Shaping a nanobody against a MaoC-like domain

The target, a MaoC-like domain-containing protein from Bacillales: MMIMGFIGQAIGVWFHPDQLLRFSVRFQAMTRPGESITIKGTVIGETDDTWKCQAFAVNEEGETKVSALFEVKKA

The starting binder, a 113-residue nanobody: QVQLQESGGGLVQPGGSLRLSCAASGTDISRKGMGWYRQAPGKERELVASINVFGIELYAESVEGRFTISRDNVKNTLYLQMNSLKPEDTAMYYCRDNTRDSWGQGTQVTVSS

Predicted starting complex, target first:
């Protein structure tokens, strides 16, 4: 649960909190002791009113542990 | 008052590189979500890259692998390194404090043979 909470925190601070719309998270693998986890984001699309984004938590070998989808209101 | 001043734009050939700078005053960019946006003629403004307070980066799929967002906390300056530039990257580029409704004046990037 700690990594899912951390990815939520990371998403919440890219933009103004009022811009964050939908948010969903998928657990894909357990983290192991000693692994380094990096979070990165990608804008994968848009609507007239939102940017559609993904964020991933990956280890140093590129293995995805958690993925998230979220939408950001355009300013 | 927060002020953001973009610079570093210009005319460059396809495949070239530019580094944009955004000098900030009135705010500490190391403690904020900051972003680069662009607007091509006749198009809506789009999000290009963002970096948050934890230093975590977000990129538009169209620029991933070619552009790198970074910041220098000593100079209070945000950067966008743009490599392998394409004509479709032609736009006015804007720096933004994502936590506020404020924008810079923009710097023009033109990629053309």
């Amino acid at each position: 649960m700690m990594i899912m909470g951390f990815i939520g925190q990371a998403i919440g601070v890219w933009f103004h909190p009022d811009q964050l719309l939908r948010f969903s998270v998928r657990f894909q693998a357990m983290t192991r002791p000693g692994e380094s986890i990096t979070i990165k984001g990608t804008v994968i699309g848009e609507t007239d009113d939102t940017w559609k984004c993904q964020a991933f938590a990956v280890n140093e070998e590129g293995e995805t542990k958690v993925s998230a989808l979220f939408e950001v209101k355009k300013a | 008052q927060v002020q953001l001043q973009e610079s570093g734009g210009g005319l460059v050939q396809p495949g070239g590189s530019l580094r944009l700078s955004c000098a900030a005053s009135g705010t500490d960019i190391s403690r904020k979500g900051m972003g680069w946006y662009r607007q091509a003629p006749g198009k809506e403004r789009e999000l290009v890259a963002s970096i948050n307070v934890f230093g975590i980066e977000l990129y538009a799929e169209s620029v991933e692998g070619r552009f790198t967002i970074s910041r220098d906390n000593v100079k209070n300056t945000l950067y966008l390194q743009m490599n392998s530039l394409k004509p479709e990257d032609t736009a006015m580029y804007y720096c933004r404090d994502n936590t506020r409704d404020s924008w810079g004046q923009g710097t023009q990037v033109t990629v053309s043979s």

Residues are numbered sequentially along each chain, without an antibody numbering scheme. Every structure and outcome here is computed, so all statements about binding are predictions.

The site spans a helix and loop from target Q9 to H16 and a strand from target I39 to I44. The binder's CDR2 lies across both, CDR3 meets the loop, and framework Y37 and L47 rest on target W51. Each round places mutations in the binder and compares the result with the running best.

1. Problem: What follows from G33→R/F54→G/I56→K/R96→G? F54 packs against target Q9, A10 and V13, and I56 against target W14 and I39, while G33 and R96 only graze the target. Solution: The variant is far inferior by the score and has no reliable pose. Lost hydrophobic packing is a plausible cause, though no mutation is isolated.

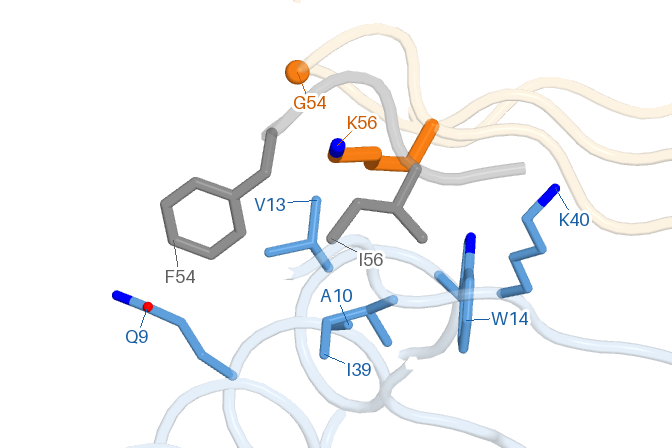
Binder I56→K/F54→G beside target Q9, A10, V13, W14 and I39, with old side chains gray, new ones orange and target residues blue. Here and below, any dashes link polar atoms that lie close in one sampled model; the text goes by what most predictions agree on, which may be fewer bonds.

2. Problem: N52 hydrogen-bonds to the backbone of target A10, and Y59 pairs backbones with target G41 and V43. How does N52→Q/Y59→F fare? Solution: It scores as far inferior, with its placement uncertain. Phenylalanine keeps the backbone groups, so suspicion falls on the longer glutamine, which may misplace the amide.

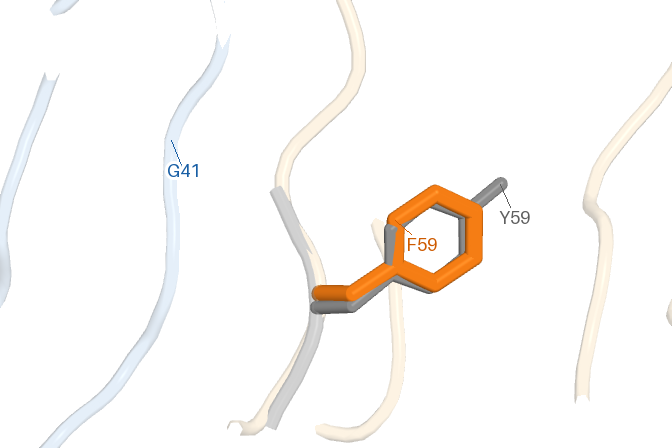
Binder Y59→F beside target G41.

3. Problem: What about N52→L/D101→S, changing that same asparagine and a CDR3 residue with no lasting contact? Solution: Again the result is far inferior, and no dependable pose emerges. Leucine resembles asparagine in size but cannot form its side-chain hydrogen bond, which may explain the drop.

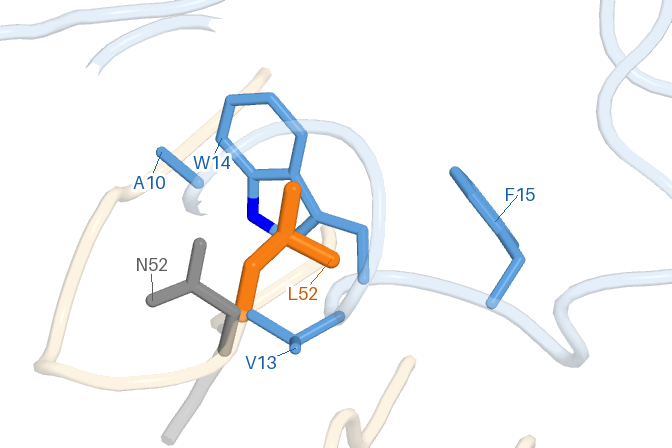
Binder N52→L, overlaid on the earlier pose, beside target A10, V13, W14 and F15.

4. Problem: G33 and S50 brush target W14, I56 packs against it, and Y59 pairs with the target strand. What does G33→F/S50→A/I56→L/Y59→M do? Solution: The score marks it far inferior. Without a trustworthy pose, the cause cannot be assigned.

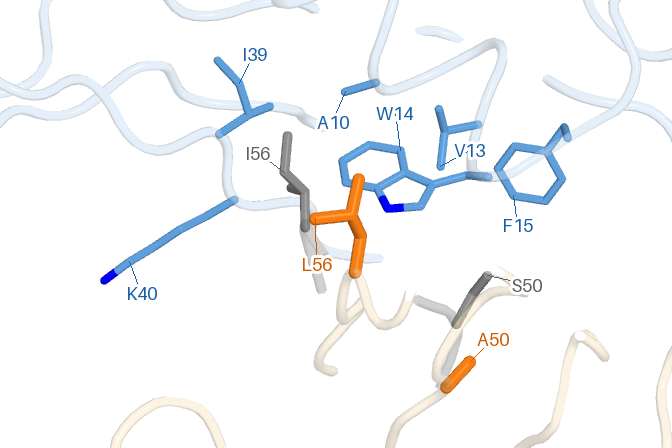
Binder I56→L/S50→A beside target W14, F15 and I39.

5. Problem: V53 packs on target V13, while N98 packs on target F15 and hydrogen-bonds to the backbone at W14 and H16. Where does V53→T/N98→S lead? Solution: The pair is superior by the score and becomes the running best. T53 only skims target V13 and S98 keeps just the F15 contact, but binder L58 gains target F15, T42 and C53. A slight reseating may offset the lost bonds.

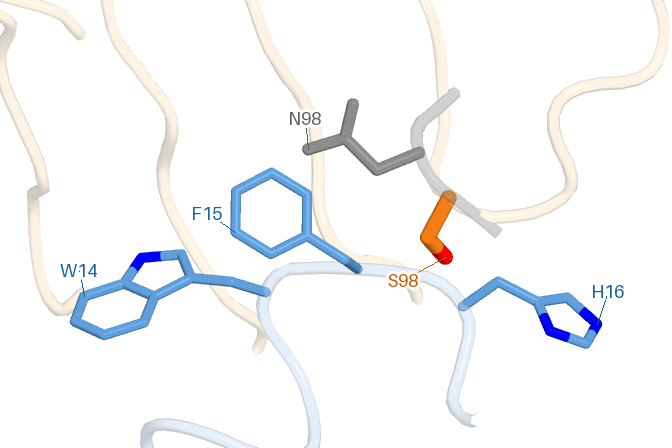
Binder N98→S beside target W14, F15 and H16.

6. Problem: I56 now packs on target F6, W14 and I39, and S98 on target F15; T99 grazes target H16, and R100 has no stable contact. How does I56→V/S98→G/T99→R/R100→I compare? Solution: It is far inferior and cannot be placed with confidence. Three adjacent changes may reshape CDR3.

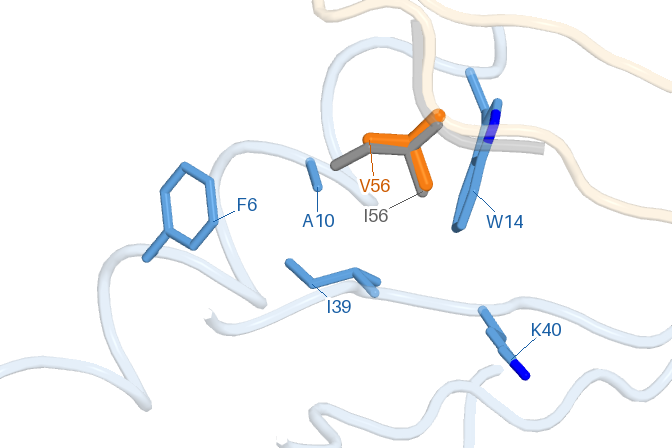
Binder I56→V beside target F6, W14 and I39.

7. Problem: What comes of K32→N/F54→Y/S98→N/D101→N? F54 lies against target F6, Q9, A10 and V13, S98 touches target F15, and K32 and D101 make no lasting contact. Solution: Superior by the score, this becomes the running best. Y54 keeps the ring's contacts, and N98 recovers its hydrogen bonds. Binder S50 now bonds to the target W14 backbone, R96 bonds to target Q19, and W103 packs on target A75. The richer network probably helps, but the four mutations share the credit.

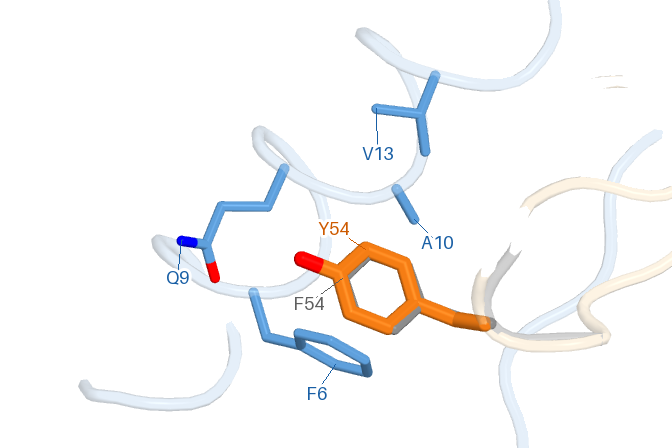
Binder F54→Y beside target F6, Q9, A10 and V13.

8. Problem: T53 skims target V13, Y54 covers the target helix, N101 grazes target H16, and R100 stays clear. What happens with T53→V/Y54→F/R100→S/N101→D? Solution: The score finds it inferior. V53 packs on target V13 again, F54 retains the same partners, and S100 and D101 hold no contact, so the contacts offer little explanation.

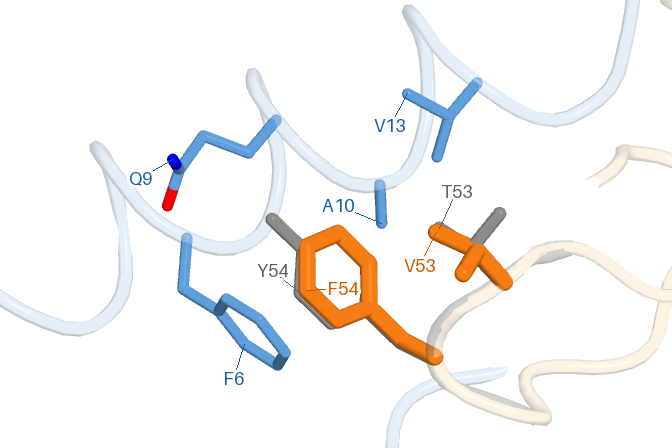
Binder Y54→F/T53→V beside target F6, Q9, A10 and V13.

9. Problem: Y54 packs on target F6, Q9, A10 and V13. What does Y54→D do alone? Solution: It proves far inferior by the score. D54 hydrogen-bonds to target Q9 but gives up the packing, suggesting that this largely nonpolar patch needs a broad side chain more than a polar bond.

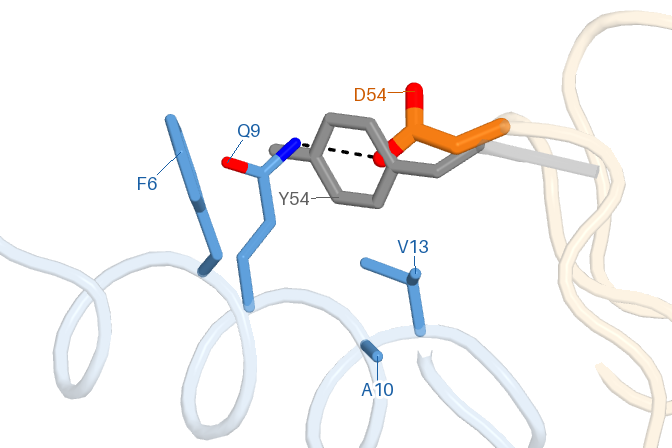
Binder Y54→D beside target F6, Q9, A10 and V13.

10. Problem: S50 and N98 both hydrogen-bond to the target W14 backbone and touch target F15. How does S50→F/N98→Y fare? Solution: It is far inferior, with no credible pose. Two large rings probably crowd a place where small polar groups reach the backbone.

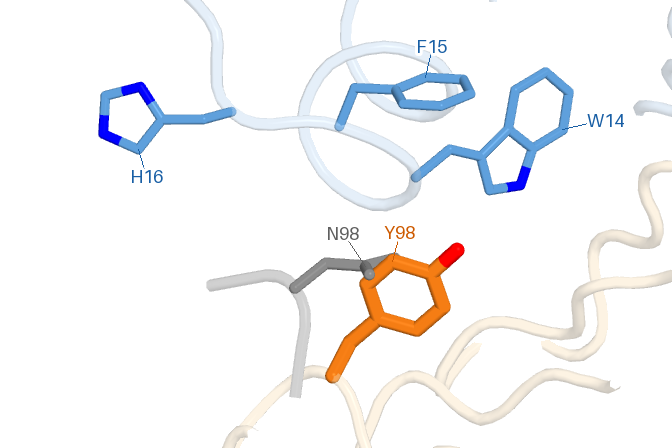
Binder N98→Y beside target W14, F15 and H16.

11. Problem: What follows from G33→P/Y54→R/L58→N/N98→D? G33 brushes the target helix, Y54 covers it, N98 bonds to the target loop, and L58 nestles among target W14, F15, V43 and F70. Solution: The score is far inferior and the pose unresolved. A polar residue in that hydrophobic cluster is one likely cost among several.

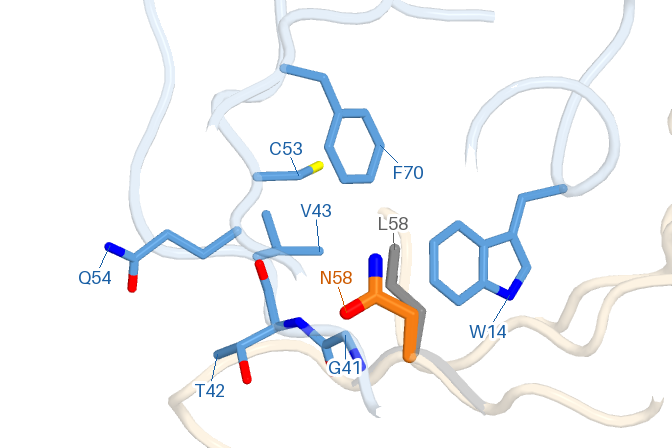
Binder L58→N, overlaid on the earlier pose, beside target W14, V43, C53 and F70.

12. Problem: E57 and Y59 pair with the target strand, Y54 meets the helix, and N98 meets the loop. What does Y54→L/E57→L/Y59→W/N98→H yield? Solution: This variant is far inferior by the score. L57 and W59 preserve their backbone pairing, but L54 reaches only target Q9 and V13, and H98 lacks the bond to target H16. Binder S50 and E61 also lose hydrogen bonds, suggesting a widely loosened fit.

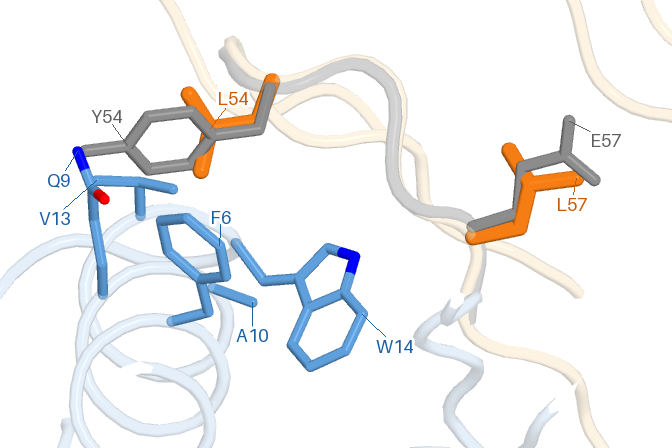
Binder Y54→L/E57→L beside target F6, Q9, A10, V13 and W14.

13. Problem: And Y54→K/E57→L, which changes the same helix-covering ring and the backbone partner of target G41? Solution: It too scores as far inferior. L57 keeps its pairing, but K54 shifts to target I11 and G12, and binder S50 and N98 each lose a bond to the target loop. The missing ring is a likely contributor.

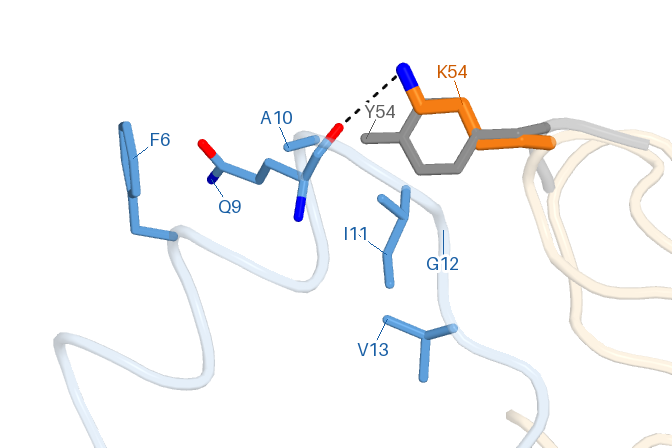
Binder Y54→K beside target F6, Q9, A10, I11, G12 and V13.

14. Problem: I56 packs on target F6, W14 and I39, and its backbone bonds to W14. What does I56→K do alone? Solution: The score rates it far inferior. K56 keeps all but the F6 contact, while binder Y54 loses target F6, and R96 and N98 lose their bonds to target Q19 and H16. Positive charge may be unwelcome so near target K40.

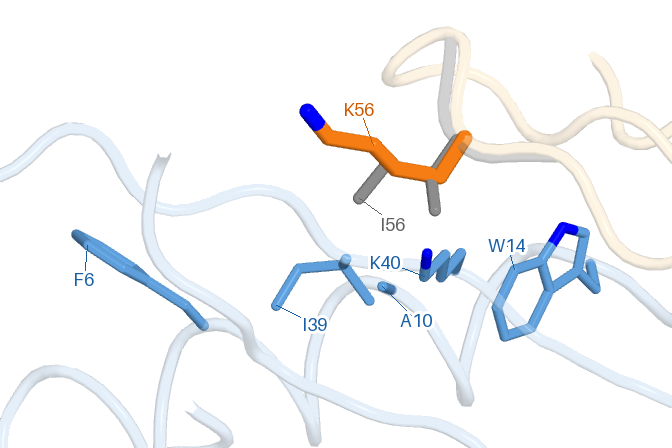
Binder I56→K beside target F6, W14, I39 and K40.

15. Problem: S50, N52 and R96 hydrogen-bond to target W14, A10 and Q19 respectively, and G33 grazes target V13. How does G33→S/S50→N/N52→I/R96→Y compare? Solution: It comes out far inferior, without a reliable pose. Disturbing three hydrogen-bonding positions at once is the probable reason.

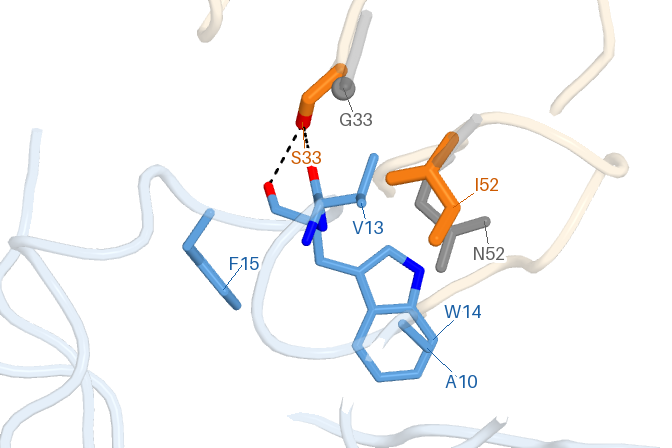
Binder N52→I/G33→S beside target A10, V13, W14 and F15.

16. Problem: G33 lightly meets target V13 and W14, and I56 packs on target F6, W14 and I39. What results from G33→P/I56→F? Solution: The score is about level, and the running best stays. P33 packs on target V13, W14 and F15, while F56 trades packing on target W14 for T38. Binder L58 and E61 shed contacts, so gains and losses may cancel.

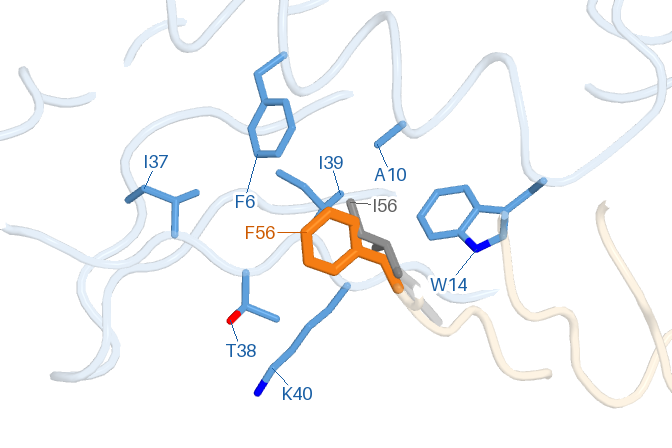
Binder I56→F beside target F6, W14, T38 and I39.

17. Problem: What does I56→D do at this position against target F6, W14 and I39? Solution: It is superior by the score and becomes the running best. D56 keeps the backbone bond and the packing on target W14 and I39, although binder Y54 loses target F6 and A10, and L58 loses target T42. Given lysine's result, charge may matter near target K40, but no salt bridge appears and the contacts alone do not explain the gain.

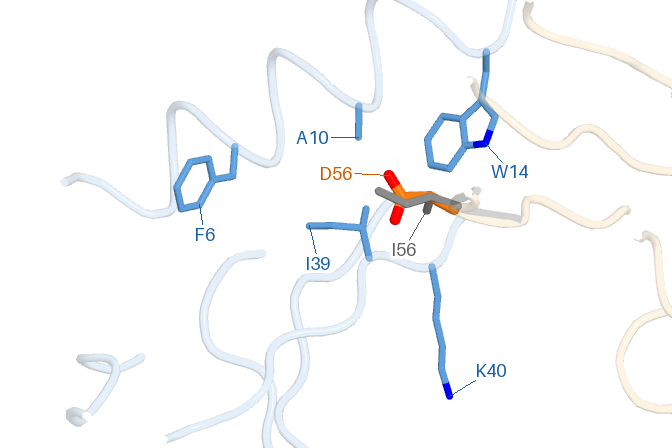
Binder I56→D beside target F6, W14, I39 and K40.

18. Problem: Y54 now packs on target Q9 and V13, and R96 hydrogen-bonds to target Q19. Where does Y54→V/R96→K lead? Solution: By the score it is far inferior. V54 holds no contact, and K96 merely brushes target A75. Binder D56 gains a bond to the target I39 backbone, but the shorter side chains apparently give up more.

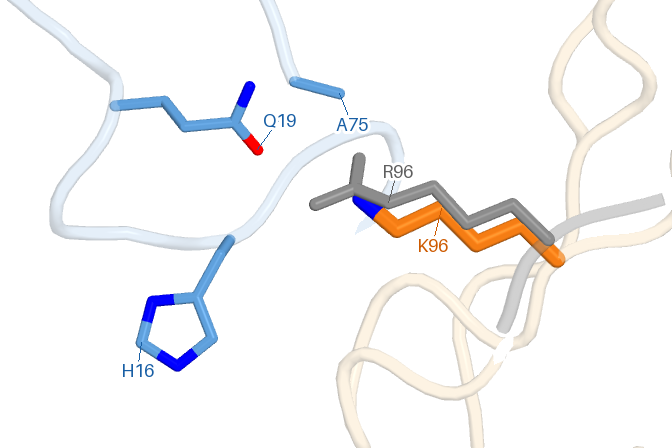
Binder R96→K beside target H16, Q19 and A75.

The overall best comes from round 17 and carries K32→N/V53→T/F54→Y/I56→D/D101→N. It is far superior to the start by the score, and its interface is confidently predicted.

Its sequence: QVQLQESGGGLVQPGGSLRLSCAASGTDISRNGMGWYRQAPGKERELVASINTYGDELYAESVEGRFTISRDNVKNTLYLQMNSLKPEDTAMYYCRDNTRNSWGQGTQVTVSS

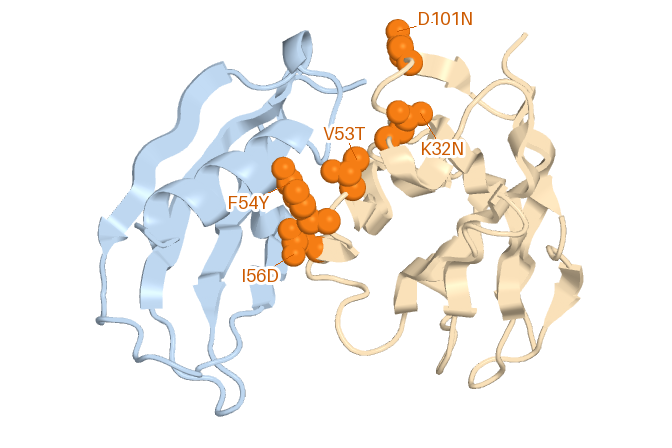
The final complex, with the target pale blue, the binder pale orange and side chains that differ from the start as orange spheres.

The predictions favor a binder that pairs backbones with target G41 and V43 through positions 57, 59 and 61, and covers the hydrophobic patch of target W14, F15, W51 and F70 with Y37, L47 and L58. They favor an aromatic ring at binder position 54 against the target helix, and aspartate at 56. Small polar side chains at 50, 52 and 98 reach the target backbone, and R96 reaches target Q19, though these positions were only changed alongside others. The clearest things to avoid are aspartate at 54 and lysine at 56; more tentatively, the predictions also disfavor other nonaromatic residues at 54, replacing N52, and bulky rings at 50 and 98.